# Reading the interface of a metallopeptidase minibinder

The target is a metallopeptidase from Caldisphaera sp., possibly a single domain of it.

Target sequence: MIKYQKDIKLENLVRCVILSLNMDYIKQDNVFIIRSFNTKTKAVARIYSIPSAIRYVMKIEPIYVIEIISEKFDKLTYDEKVKVIIHELLHIPIGFTGGLRPHGDKVNERIVNKLFKKINLENCIY

The starting binder is a helical protein of 84 residues: NKMEERRKILRKMLIALRKFLKKLSEASPGEVAGEFKFLEKKVDKLLKRADRADTSEDELKSIVESLKSLIESAIAILKAWKKR

Modelled complex:
């Protein structure tokens, strides 16, 4: 990230989304937000997990990194940014058991929109 | 045999770690990317050691300990970055 303060605001927004949607199974200390620049992708964000081969054998807790593609994310409206964050967080399995949920029944635009309609971020400080 | 099975598992973990570190270095800004790239090079050295035909059980254990250290280093880089 080029500017530290922007990372803090984004991290606060992610925290608020987690709390507002009652995603209490997410161990927030194990979720890292990074910004990338000049990435050759159509994606707005990506999520990585510490590989299961390592985690299971070495008995390491799940670790997730959410990459925000700055050039695409920064063009979005506030509402669109929140929806992107919801989408990436939905990839984290309930129970914080590791791995990533694929797109499908539990990770799709319809579910993201439902969660967005019920989220309340007015008390969010960022 | 059991030695070869352990080598296959270790190799699989090293390859997976290398891929994870590569994604992090590609996504990170310059200084942080360099830190992850440095760890990638260390993983490559461990892969070469694991692939030697004469690798002993003690050498495999040493490679496992180095793997743990590299994972801890990667997590430390992420934690330091989060607090900046």
């Amino acid at each position: 990230m080029i500017k530290y303060q922007k990372d803090i605001k984004l991290e606060n927004l992610v925290r608020c989304v987690i709390l507002s949607l009652n995603m209490d199974y997410i161990k927030q200390d194990n979720v890292f937000i990074i910004r990338s620049f000049n990435t050759k992708t159509k994606a707005v964000a990506r999520i990585y997990s510490i590989p299961s081969a390592i985690r299971y054998v070495m008995k390491i807790e799940p670790i997730y990194v959410i990459e925000i593609i700055s050039e695409k994310f920064d063009k979005l409206t506030y509402d669109e940014k929140v929806k992107v964050i919801i989408h990436e967080l939905l990839h984290i399995p309930i129970g914080f058991t590791g791995g990533l949920r694929p797109h499908g029944d539990k990770v799709n635009e319809r579910i993201v929109n439902k969660l967005f309609k019920k989220i309340n971020l007015e008390n969010c400080i960022y | 045999n059991k030695m070869e099975e352990r080598r296959k598992i270790l190799r699989k973990m090293l390859i997976a770690l290398r891929k994870f570190l590569k994604k992090l270095s590609e996504a990170s800004p310059g200084e942080v990317a360099g830190e992850f790239k440095f760890l990638e090079k260390k993983v490559d050295k461990l892969l070469k050691r694991a692939d030697r035909a004469d690798t002993s059980e003690d050498e495999l254990k040493s490679i496992v300990e180095s793997l743990k250290s590299l994972i801890e280093s990667a997590i430390a880089i992420l934690k330091a970055w989060k607090k900046r």

The site spans target strand residues F32, I34, Y48 and V65, loop residues I50, P51 and I63, and helical residues I54 and M58. Binder helices 1 and 3 lie against it. Nothing here is measured: all structures and effects on binding are model predictions. Each candidate is compared with the baseline, the best design so far. Mutations are always in the binder.

## The central helix faces

Does I71W bind the target more or less avidly than the baseline? Far less avidly, by prediction. In helix 3, I71 nestles against target I54, M58 and I60. The mutant has no reliable placement, so its contacts are unknown, but tryptophan is probably too bulky for this space.

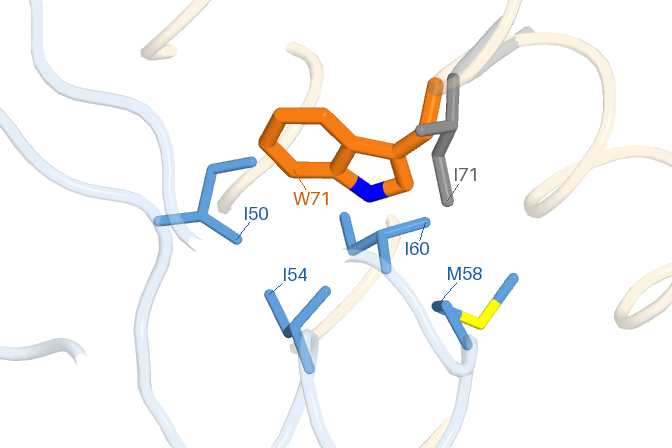
I71W near target I54, M58 and I60, with the old side chain gray, the new one orange and target residues blue. Here and below, any dashes link polar atoms that lie close in one sampled model; the text counts only contacts that most of the models share.

Is I75F a stronger or a weaker candidate? Weaker, the prediction suggests. One turn along helix 3, I75 touches target I63. With phenylalanine the docking becomes uncertain, perhaps because a rigid ring fits poorly where a compact, branched side chain sits.

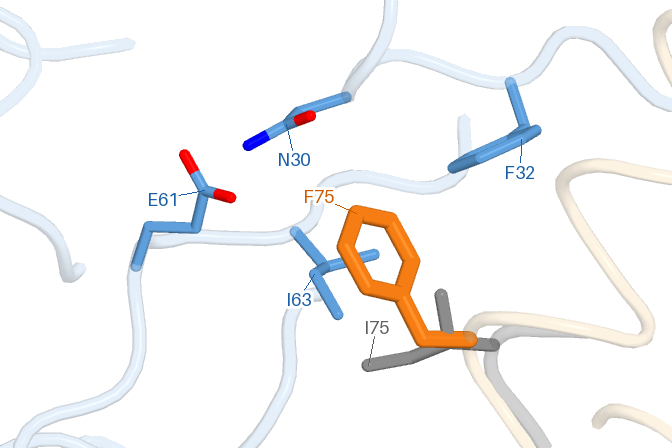
I75F beside target F32 and I63.

Is F20I/S28D a poorer binder than the baseline? Yes, a much poorer one is predicted. F20 in helix 1 covers target S49, I50 and P51, while loop residue S28 has no lasting contact. No dependable complex emerges. Losing the broad ring is a plausible cause, though the added charge may contribute.

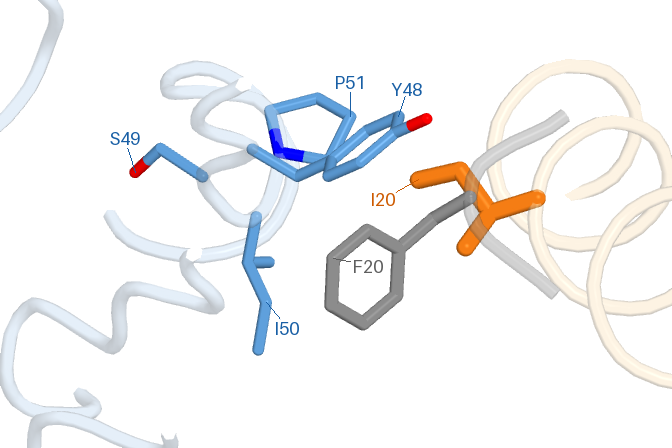
F20I with target Y48, S49, I50 and P51.

Can A27E/L67F/K79M out-bind the baseline? No, it is predicted to fall far short. Binder A27 rests against target E67, L67 grazes M58, and K79 lies on F32. The candidate's position is unresolved. Glutamate could repel target E67, but the three mutations cannot be separated.

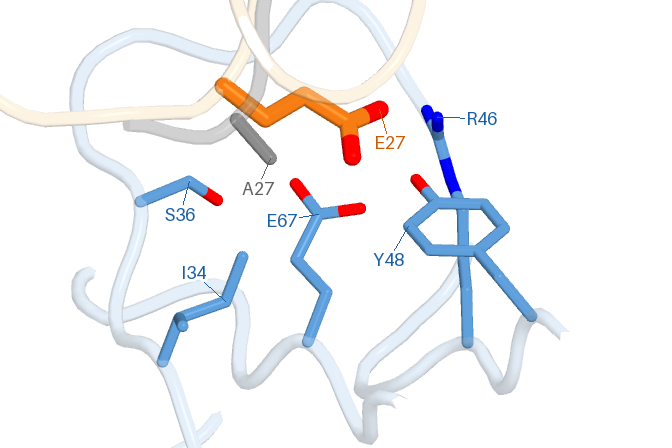
A27E, laid onto the earlier design's pose, near target Y48 and E67.

## The end of helix 3

Suppose K82R is introduced: what happens to binding? Predicted binding increases. K82 lies against target F32 and hydrogen-bonds to the backbone of Q28 and V31. Arginine keeps the F32 and V31 interactions, bonds to the D29 backbone in place of Q28, and adds a salt bridge to target E11. Its longer reach and forked, charged tip likely let it serve backbone and acid together. K82R joins the baseline.

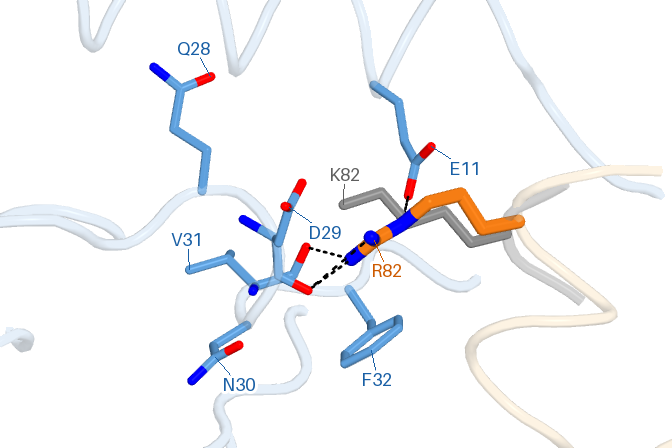
K82R among target E11, Q28, D29, V31 and F32.

Does L17M/R82S bind more or less avidly than this new baseline? Less avidly, as modelled. In helix 1, methionine touches target I54 just as L17 does. Serine keeps only the F32 contact, giving up arginine's salt bridge and backbone hydrogen bonds. That loss is the likelier cause, although L17M is not tested alone.

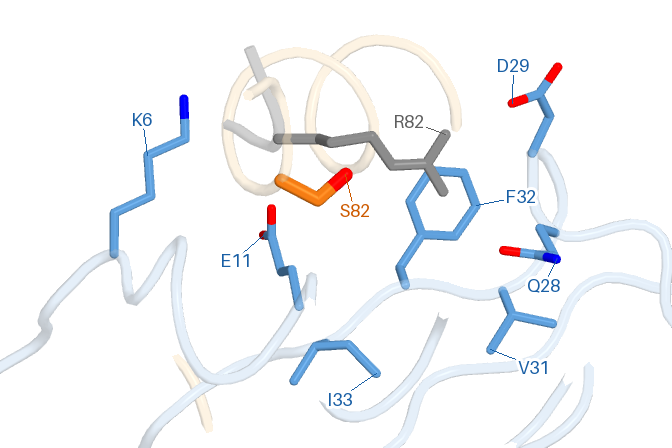
R82S near target E11, D29, V31 and F32.

## Around target Y48 and the strands

Would K23I/E72Y/K79R be stronger or weaker? Much weaker, by prediction. Binder position 23, in helix 1, still touches target Y48. In helix 3, Y72 brushes I60 where glutamate has no steady partner, and R79 keeps F32 while adding a hydrogen bond to N30. These contacts do not explain the decline.

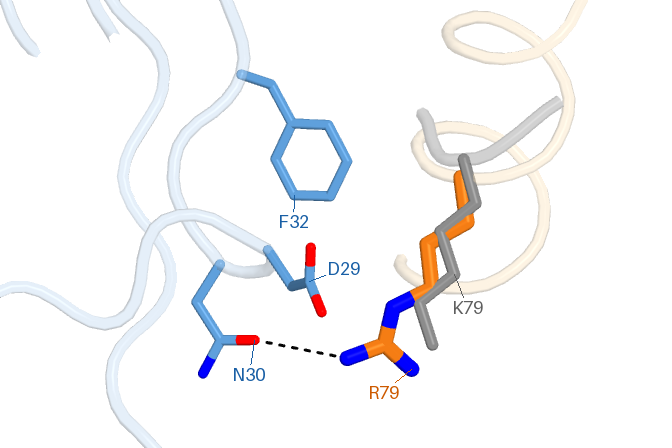
K79R beside target D29, N30 and F32.

Is A27G/L67W a poorer binder? Yes, it is computed to be far poorer. A27 sits against target I34 and E67, whereas glycine only skims that area. L67 has no steady contact in this baseline, but tryptophan reaches target I54 and V57. Elsewhere, binder E72 gains target M58 and R82 bonds to the Q28 backbone, while M13 loses I54 and F20 loses S49. The large ring may shift the binder, or glycine may loosen helix 1.

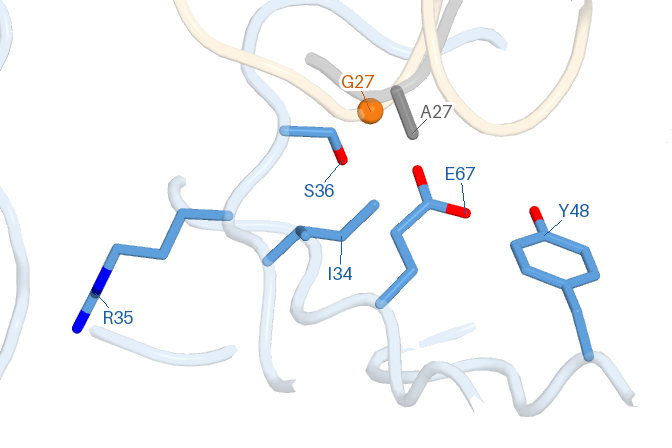
A27G near target I34, R35, S36 and E67.

Can F20T/K79W outdo the baseline? No, its predicted binding is far weaker. Small, polar threonine replaces the ring over target S49, I50 and P51, and tryptophan replaces the lysine on F32. No placement is trustworthy. As with F20I, losing the ring is a reasonable suspect, but again a second mutation shares the suspicion.

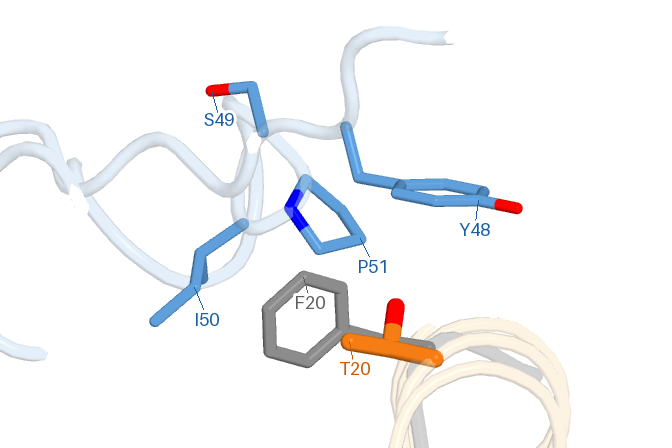
F20T with target Y48, S49, I50 and P51.

What happens to binding with K23E/L24K? Predicted binding drops sharply. In the baseline, K23 lies along target Y48 and L24 meets V65; the candidate has no well-defined docking. Putting a charge against valine is probably costly, and reversing the charge beside Y48 may hurt too.

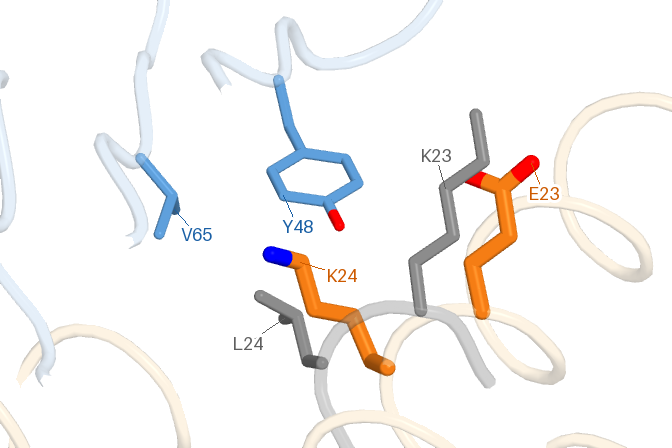
K23E/L24K beside target Y48 and V65.

Does K23I alone bind more or less avidly? Far less avidly, in the prediction. Isoleucine loses lysine's steady contact with target Y48, while binder A27 parts from E67 and L78 from V65. This mutation could therefore account for the K23I/E72Y/K79R result by itself. Lysine's long, flexible chain may suit the tyrosine ring better than a short, branched one.

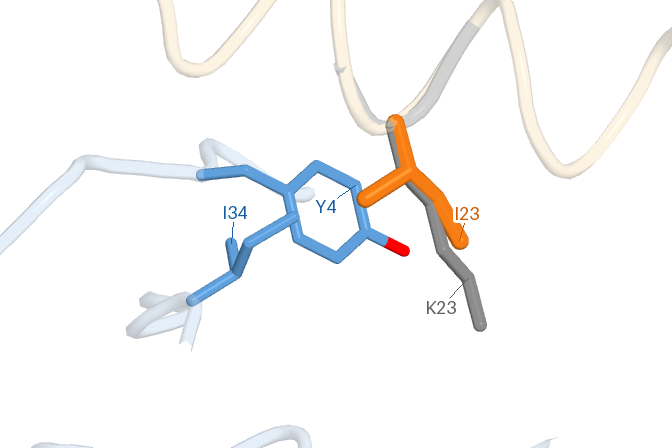
K23I, with the old binder laid onto the new pose and target Y4 and I34 drawn.

## Helix 3 over the strands

Is L78I a stronger or a weaker candidate? It is expected to be much weaker. Both side chains touch target F32 and V65, but the surroundings change: binder L24 trades V65 for Y48, and R82 loses its contact and hydrogen bond with D29. Branching nearer the backbone may alter how the helices sit, even at equal side-chain size.

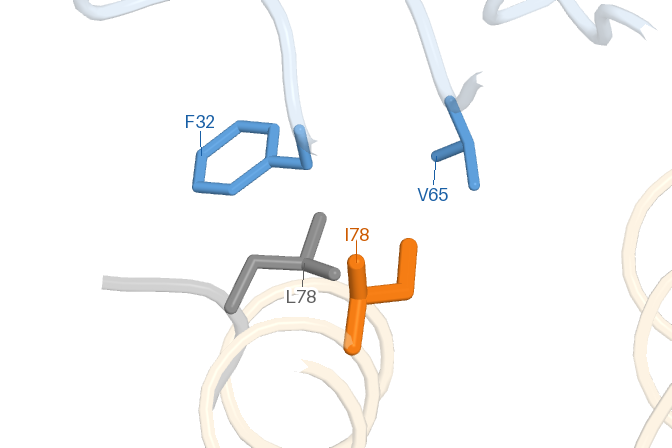
L78I against target F32 and V65.

Is L78V a poorer binder than the baseline? Yes, far poorer, as predicted. Valine replaces the leucine spanning target F32 and V65, and the binder's position becomes uncertain. Valine shares isoleucine's early branch and is shorter, which suggests that leucine's shape matters here.

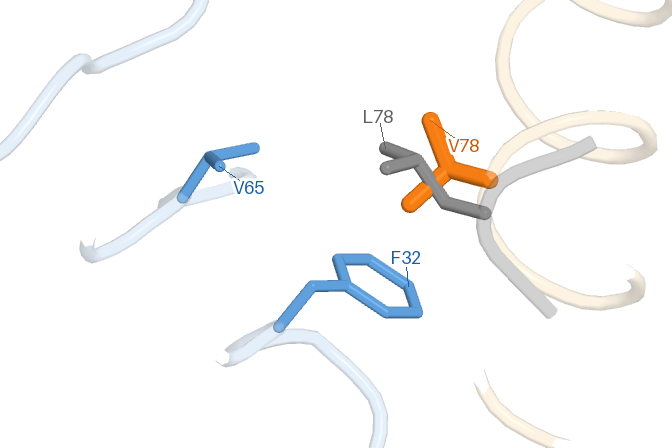
L78V near target F32 and V65.

Can K61M/E72Y/W81E out-bind the baseline? Yes, by prediction it can. All three lie in helix 3. Position 61 stays clear of the target, Y72 lightly touches I60, and E81 gives up tryptophan's contact with I34. The contacts offer no clear reason for the gain, and no single mutation can be credited, but W81 is evidently dispensable in this combination. All three enter the baseline.

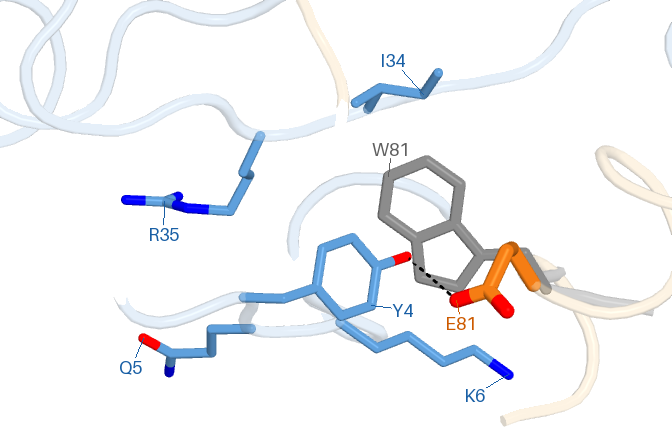
W81E near target K6, I34 and R35.

## Helix 1 beside target P51 and Y48

If A16D/K19A is added, what happens to binding? Predicted binding rises. Aspartate touches target P51 as alanine does, and position 19 has no steady partner either way. The contacts leave the gain unexplained, though a more negative surface might suit this part of the target. Both mutations are carried forward.

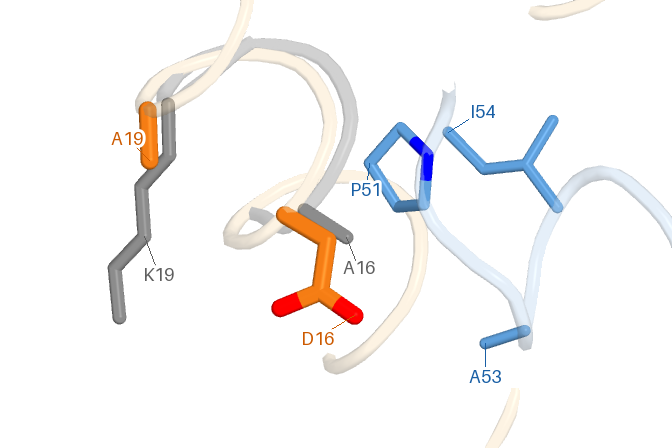
A16D/K19A near target P51, A53 and I54.

Does K23I bind more or less avidly than this updated baseline? Far less avidly, the prediction says. This time isoleucine still touches target Y48, while binder L78 loses I34. Merely touching Y48 is thus not enough; lysine's length or charge probably matters.

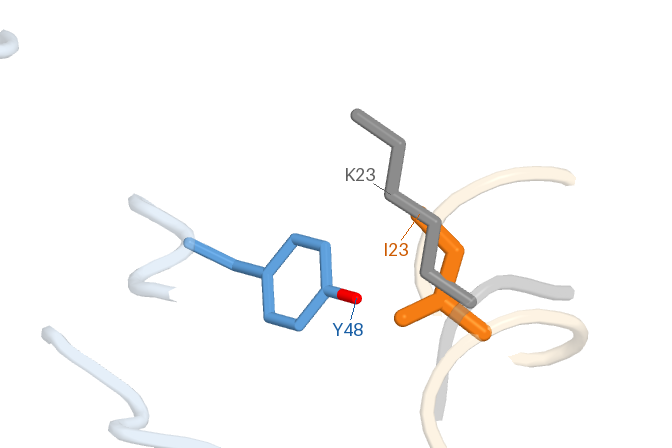
K23I beside target Y48.

## The whole interface

The best design carries A16D/K19A/K61M/E72Y/W81E/K82R. It is predicted to bind far better than the start, with a confidently modelled interface.

Final sequence: NKMEERRKILRKMLIDLRAFLKKLSEASPGEVAGEFKFLEKKVDKLLKRADRADTSEDELMSIVESLKSLIYSAIAILKAERKR

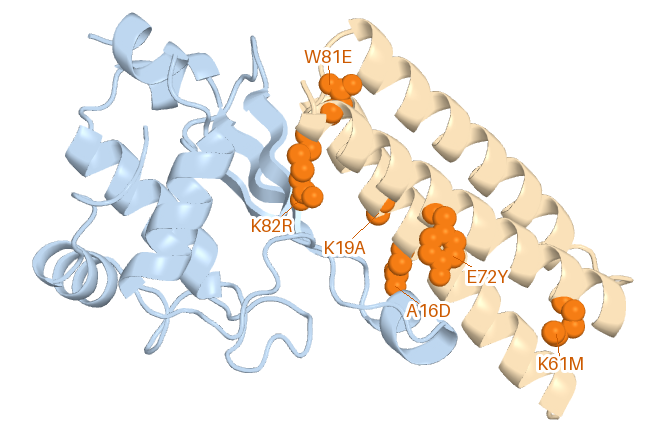
The final complex, with the target pale blue, the binder pale orange and side chains that differ from the start as orange spheres.

The predictions favor a closely fitted nonpolar face: binder I71 against target I54 and I60, I75 against I63, and L78 across F32, I34 and V65. Helix 1 completes it with M13 and L17 on I54, L24 on V65, and the F20 ring over Y48 through P51, though the evidence for these residues is less direct. At the edges, the predictions favor lysine at binder position 23 beside target Y48, and arginine at 82 to reach target E11 and the nearby backbone.

They disfavor aromatic bulk at binder positions 71 and 75, and isoleucine or valine at 78, as well as isoleucine at 23. Shrinking F20, charging L24, replacing A27 and enlarging L67 also look risky, but are tested only alongside other mutations.